# Swapping side chains on a minibinder for a plant SWIRM domain

The target is the SWIRM domain of lysine-specific histone demethylase 1 homolog 2 from Arabidopsis thaliana.

Target sequence: EKETETEALIALSVGFPIDELLEEEIRAGVVRELGGKEQNDYIVVRNHIVARWRGNVGIWLLKDQIRETVSSDFEHLISAAYDFLLFNGYINFGVSPLFAPY

Starting binder: MSEKEKKRKERFEKIKKILEALNKIFDEAGSELKKILEEAGMSESKAQSILDAFRKVKHEIMSEVLDILMELNQ

Co-folded model of the target and the binder:
Amino acid sequence: EKETETEALIALSVGFPIDELLEEEIRAGVVRELGGKEQNDYIVVRNHIVARWRGNVGIWLLKDQIRETVSSDFEHLISAAYDFLLFNGYINFGVSPLFAPY
Amino acid sequence: MSEKEKKRKERFEKIKKILEALNKIFDEAGSELKKILEEAGMSESKAQSILDAFRKVKHEIMSEVLDILMELNQ
Repeated sequence: EKETETEALIALSVGFPIDELLEEEIRAGVVRELGGKEQNDYIVVRNHIVARWRGNVGIWLLKDQIRETVSSDFEHLISAAYDFLLFNGYINFGVSPLFAPY
Repeated sequence: MSEKEKKRKERFEKIKKILEALNKIFDEAGSELKKILEEAGMSESKAQSILDAFRKVKHEIMSEVLDILMELNQ
């Protein structure tokens, strides 16, 4: 709860509204059902990924790294959020994949 | 709700409002920068490279501001 709030503030600092999807996320179909549990869970995962990137800029953040800290029950949300963030340049910005951990 | 929890939520709301105001300012500045680059006839790829640098600077500033706000409100 405390860490979830901190991560929400971190995501807010890079432009993600508190407890809401960006219009770009809605258009991308990151969740199937708006306004419900799936959306809330997606937002928590998205904020976590953004916070992980912010904490270690300069190193390519891998999807597998997110799997290490997020329940496997949320695998589909991890994939949706990571792919959206990567494709739209919200994470791994300015870093070559050659600078990934390992 | 405990006194500690009430103060934590008050800090959260205060920080949220400050970050929201700053995000709005940066979003407006970024939009104006994009217009300037387009009016200068800059290629889309070159304009995007400049906008990416602007976004990187924004994120660095916002990260520092957030860290300071978190420390001051502990």

All structures and outcomes here are computed rather than measured, so read them as plausible but untested predictions.

1. L19Q with D52M ranks far lower than the starting design, which remains the incumbent. On the binder's first helix, Leu19 rests against target Leu12 and Ser13, while Asp52 on the second helix has no stable partner. The variant cannot be placed reliably on the target. A polar glutamine in a greasy contact is the likely culprit, though the swaps are not tested separately.

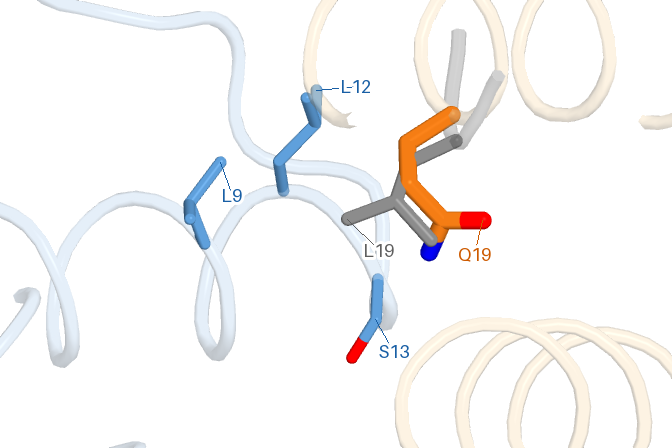
L19Q beside target Leu9, Leu12 and Ser13, with the old side chain gray, the new one orange and target residues blue. Only one of the repeated predictions is pictured each time, with dashes for its possible hydrogen bonds; the description keeps to bonds found in a majority of the models.

2. E20W with N23Y is predicted to be harmful. Binder Glu20 touches target Leu12, and Asn23 hydrogen-bonds to that residue's backbone. The new rings reach target Val14, Gly15 and Pro17, but the backbone bond disappears, as do the bonds from binder Ser63 to target Arg54. Extra surface apparently does not repay lost hydrogen bonds.

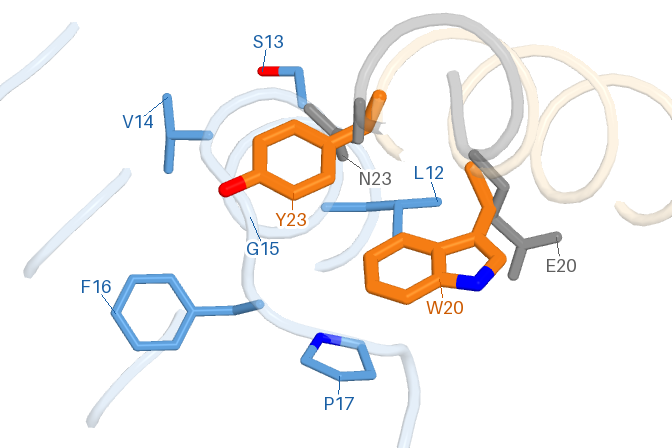
E20W and N23Y along the target stretch from Leu12 to Pro17.

3. M42I ranks lower. Neither side chain has a steady hold on the target from this position in the binder's loop. Elsewhere, binder Arg8 loses its salt bridge to target Glu5, but the contacts offer no clear explanation.

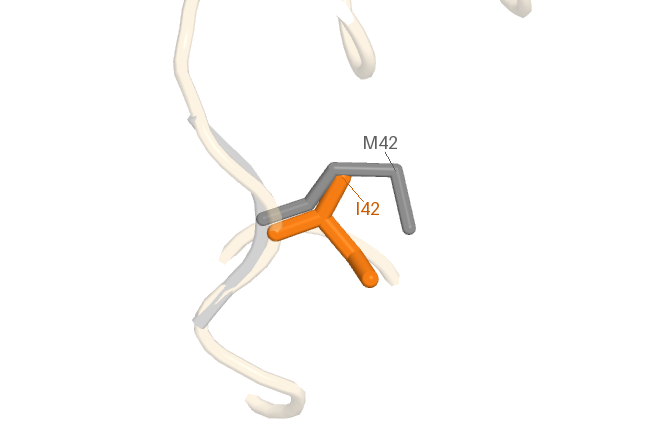
M42I, with the old binder overlaid on the new pose and no target residue nearby.

4. D52W, M62N and M70W together are predicted to be harmful. On the binder's second helix, Trp52 finds new contacts with target Asn88, Gly89 and Tyr90, and Trp70 presses on target Thr6 and Leu9, which methionine only grazed. Asn62 keeps its predecessor's contact with target Ser13 and adds a backbone hydrogen bond. Yet binder Ser63 again loses its bonds to target Arg54, perhaps because the added bulk shifts the helix.

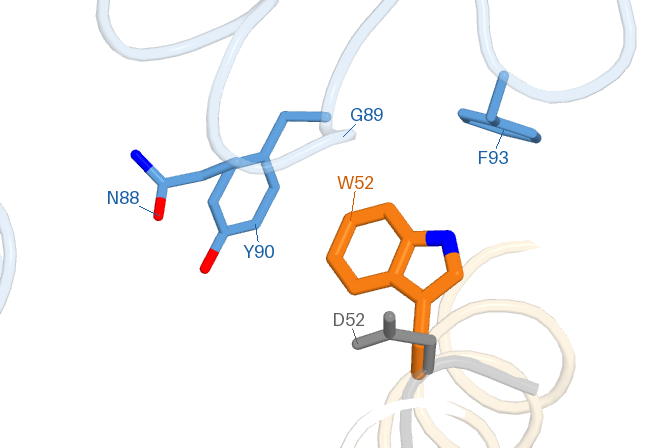
D52W near target Asn88, Gly89, Tyr90 and Phe93, with the old binder overlaid on the new pose.

5. R55K with H59F ranks far higher and becomes the incumbent. On the binder's second helix, His59 touched only target Val14, whereas Phe59 nestles among Val14, Trp53, Arg54, Val57 and Phe93. Binder Lys55 gives up arginine's hydrogen bond to the backbone of target Gly89. A nonpolar ring filling a largely hydrophobic pocket is the likeliest source of the gain, although the swaps arrive together.

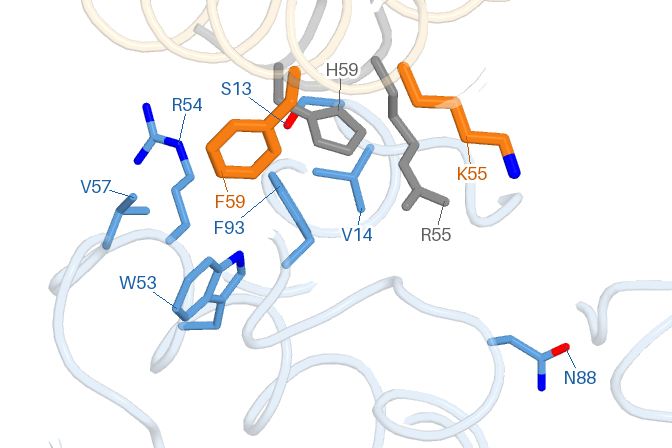
H59F and R55K with target Val14, Trp53, Arg54, Val57, Asn88 and Phe93.

6. R8Y with F12Y is predicted to be harmless but no improvement, so the incumbent stays. Binder Tyr8 still leans on target Lys2 and replaces the salt bridge to Glu5 with a hydrogen bond. Binder Tyr12 covers target Glu5 and Leu9 as phenylalanine did, so both jobs seem to be preserved.

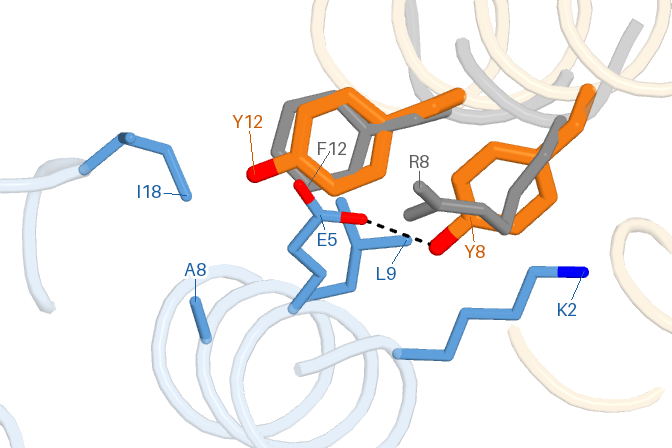
F12Y and R8Y beside target Lys2, Glu5 and Leu9.

7. R11N, S45G and N73A rank slightly higher, and all are carried forward. None of these binder positions engages the target consistently, before or after, so contacts do not explain the small gain.

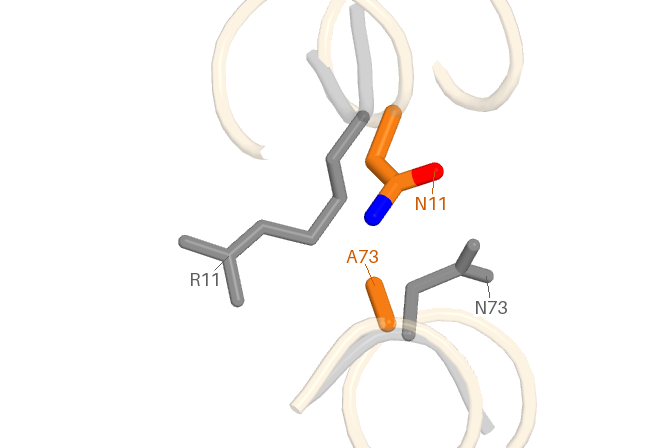
R11N and N73A, with no target residue close enough to draw.

8. R8Y, K16W and M62N are predicted to be very harmful. In the incumbent, Arg8 pairs with target Glu5, Lys16 lies across target Leu12 and Ile18, and Met62 meets target Ser13. The variant has no trustworthy placement. Since R8Y was tolerated in step 6, suspicion falls on the bulky tryptophan or the shorter, polar asparagine.

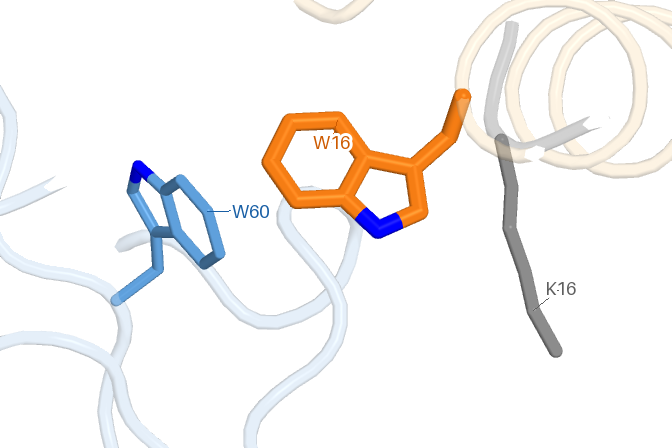
K16W and target Trp60, with the old binder overlaid on the new pose.

9. R8N alone ranks level with the incumbent and is not kept. The shorter asparagine loses the salt bridge to target Glu5 and only skims Lys2, while binder Lys55 gains a hydrogen bond to the backbone of target Asn88. The salt bridge looks dispensable.

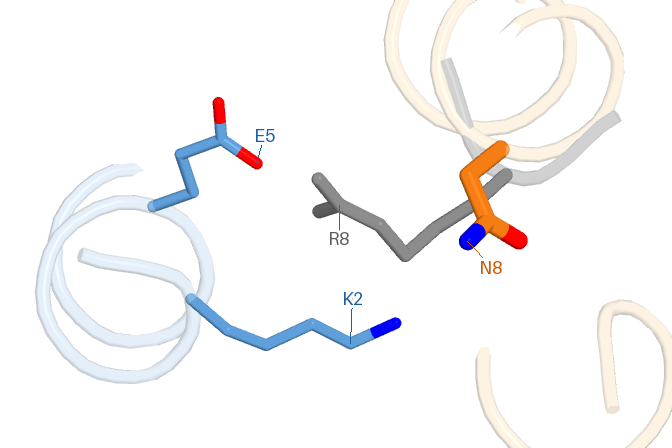
R8N beside target Lys2 and Glu5.

10. M70L is predicted to be slightly helpful and joins the incumbent. Near the end of the binder's second helix, Met70 rested on target Thr6, whereas leucine just brushes Thr6 and Leu9. Leucine suits helices and is less flexible, which might help, but the contacts show no obvious gain.

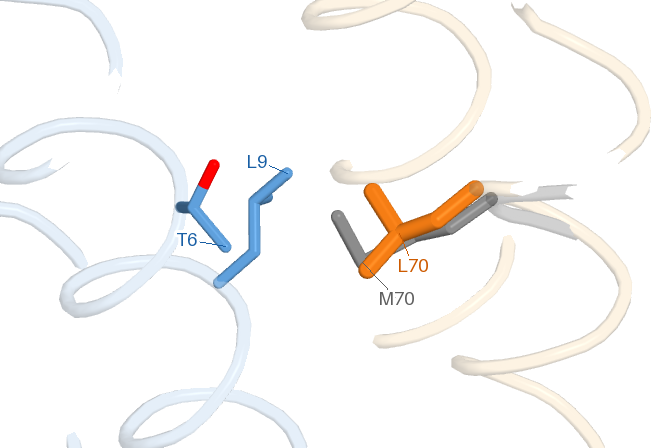
M70L beside target Thr6 and Leu9.

11. K35S with I36A leaves the ranking essentially unchanged and is dropped. Both positions on the binder's first helix lack a lasting target contact, with either old or new side chains. A new salt bridge from binder Arg8 to target Glu1 comes with binder Glu5 nearing the same negative charge, and there is no net benefit.

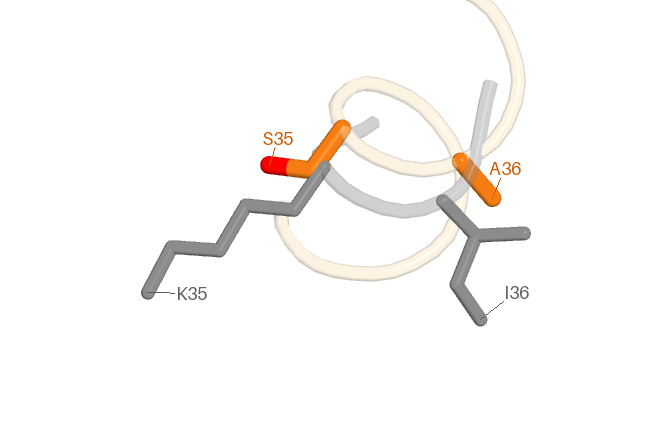
K35S and I36A, with no target residue in drawing range.

12. R8K, F12E and K35S rank far lower. Binder Phe12 covered target Glu5 and Leu9, but glutamate gives up that packing and sets a negative charge beside Glu5. Binder Lys8 loses arginine's salt bridge and sits near the positive target Lys2, while position 35 stays out of contact. Other swaps at 8 were tolerated, as was K35S, making F12E the main suspect.

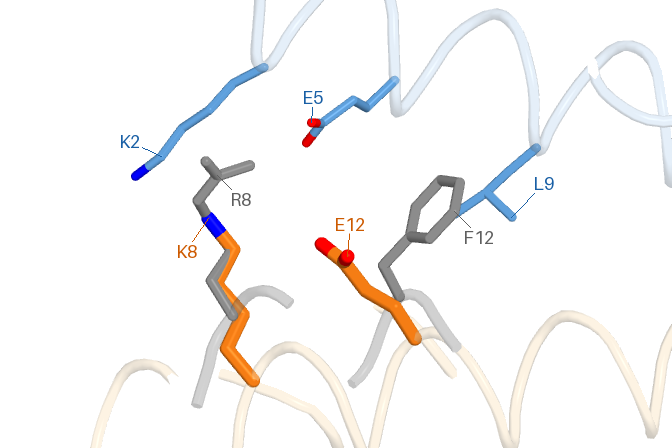
F12E and R8K facing target Lys2, Glu5 and Leu9.

13. K35A, I36E and L70M are predicted to be harmless, with no gain to displace the incumbent. Binder positions 35 and 36 remain clear of the target, and methionine at 70 grazes target Thr6 and Leu9 much as leucine does. Any preference for leucine there appears small.

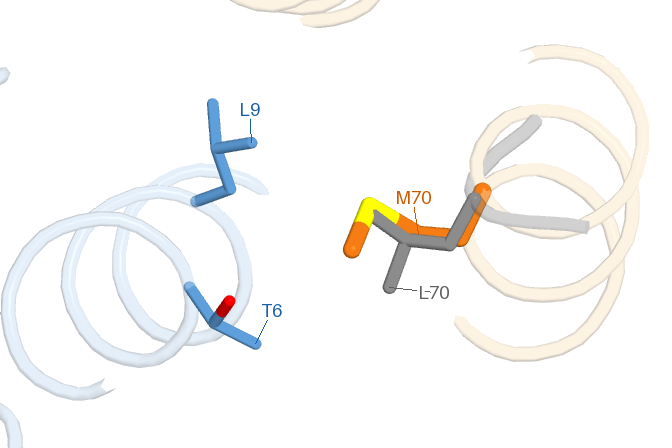
L70M next to target Thr6 and Leu9.

14. K55R, F59H and L70M, all returns to starting residues, rank far lower. Binder Arg55 gains hydrogen bonds to the backbone of target Asn88 and Gly89, but His59 keeps only target Val14 and Phe93, losing Trp53, Arg54 and Val57. Since L70M mattered little in step 13, this points to the pair at 55 and 59, most plausibly the poorer fit of polar histidine in the pocket.

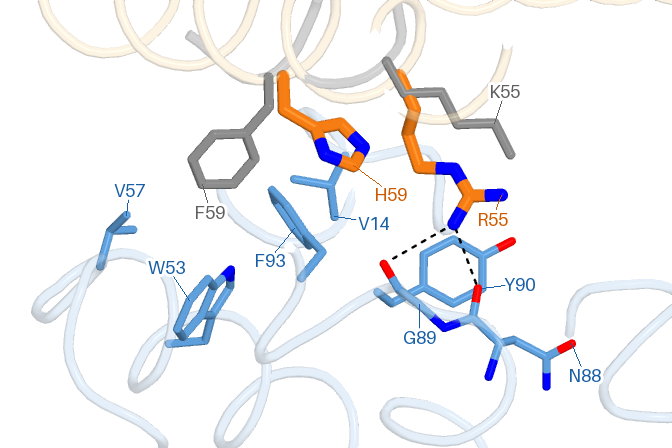
F59H and K55R among target Val14, Trp53, Val57, Asn88, Gly89 and Phe93.

15. R8Y, I15L and L66E are predicted to be strongly harmful. In the incumbent, Arg8 meets target Lys2 and Glu5, Ile15 touches target Leu9, and Leu66 covers target Leu9 and Ile10. No dependable complex emerges for the variant. Burying a charged glutamate against that hydrophobic patch is probably costly, though the change of shape at 15 may contribute.

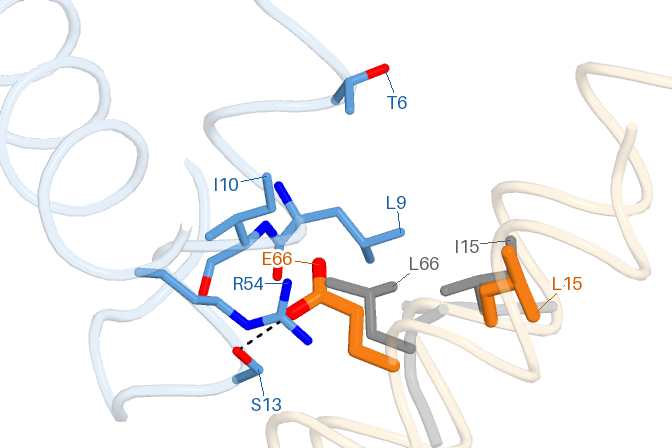
L66E and I15L near target Thr6, Leu9, Ile10, Ser13 and Arg54.

16. I18V ranks about the same and is not adopted. Neither side chain holds on to the target from this spot on the binder's first helix. Binder Lys55 picks up contacts with target Asn88, Gly89 and Tyr90, suggesting that touching this stretch earns little.

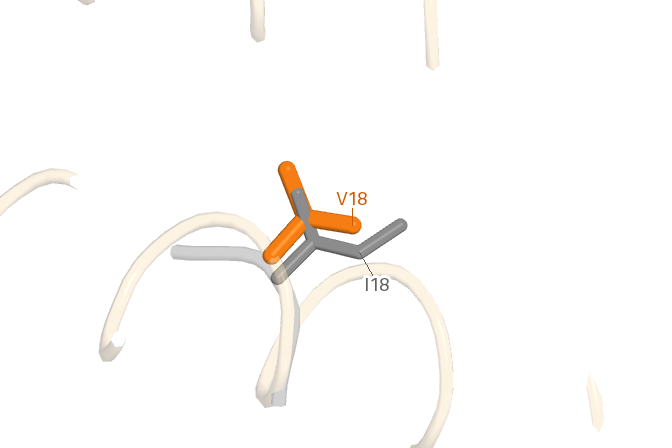
I18V, with no target residue near enough to show.

17. N23I with S63W ranks far lower. Binder Ile23 touches target Leu12, but its side chain cannot make asparagine's hydrogen bond. Binder Trp63 trades serine's bonds to target Arg54 for contact with Val14, Trp53, Arg54 and Val57, while binder Phe59 loses Trp53 and Arg54. The rings seem to compete for one pocket, and the missing hydrogen bonds may add to the cost.

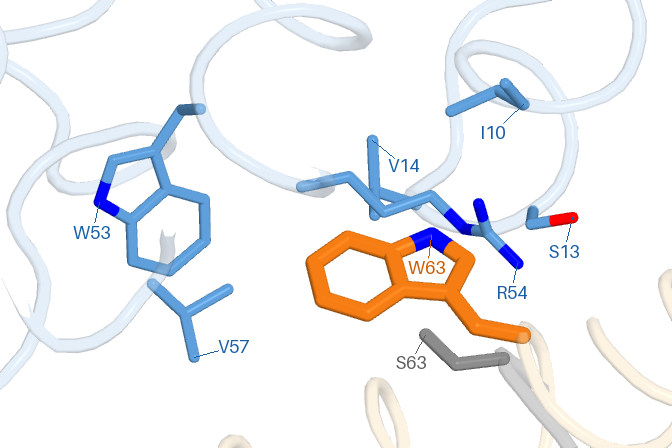
S63W among target Val14, Trp53, Arg54 and Val57.

18. I18V, Q48N and A53V are predicted to be neutral, and the incumbent stands. None of these binder positions has a regular target partner before or after. Binder Phe12 gains a contact with target Ile18, to no evident effect.

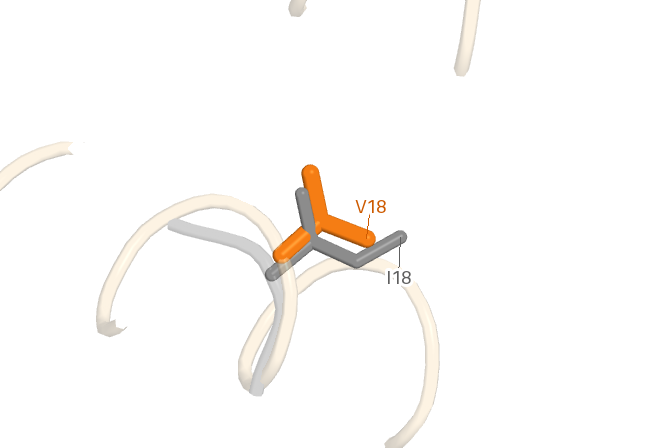
I18V on the binder, with no target residue drawn.

The best design is the incumbent from step 10, which ranks far higher than the start and carries R11N, S45G, R55K, H59F, M70L and N73A.

Final binder: MSEKEKKRKENFEKIKKILEALNKIFDEAGSELKKILEEAGMSEGKAQSILDAFKKVKFEIMSEVLDILLELAQ

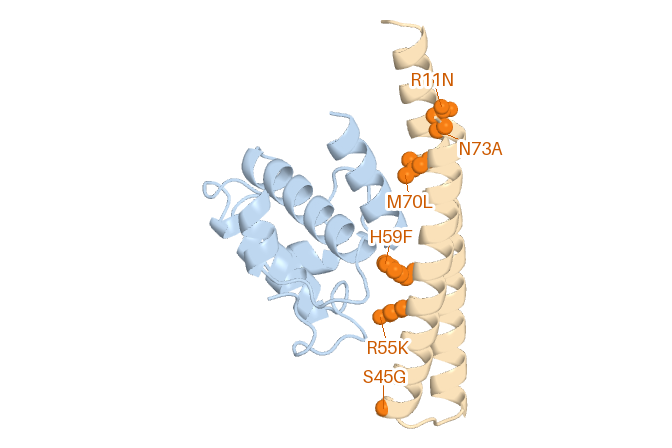
The final complex, with the target pale blue, the binder pale orange and side chains that differ from the start as orange spheres.

Against this target, the predictions favor phenylalanine at binder position 59, seated among target Val14, Trp53, Arg54, Val57 and Phe93. It arrives, alongside Lys55, in the largest gain. They also favor nonpolar cover for the target helix bearing Leu9, Ile10, Leu12 and Ser13. The binder supplies this with an aromatic ring at 12, hydrophobic side chains at 15, 19, 62 and 66, and the carbon stems of Lys16 and Glu20.

Around that core, the favored designs keep small polar side chains for hydrogen bonding: binder Asn23 to the backbone of target Leu12, and binder Ser63 to target Arg54, which also forms a salt bridge with binder Asp67. Binder positions 8, 18, 35 and 36 are more forgiving, leucine has a slight edge at 70, and methionine is preferred to isoleucine at loop position 42.

The warnings come mostly from combined swaps, so they remain inferences. The predictions favor keeping polar or charged side chains out of binder positions 19, 62 and 66, negative charge at 12 away from target Glu5, and a second large ring out of the pocket that Phe59 fills. Every variant that adds a tryptophan ranks lower, even when it touches more of the target, so the fit of a contact appears to matter more than its size.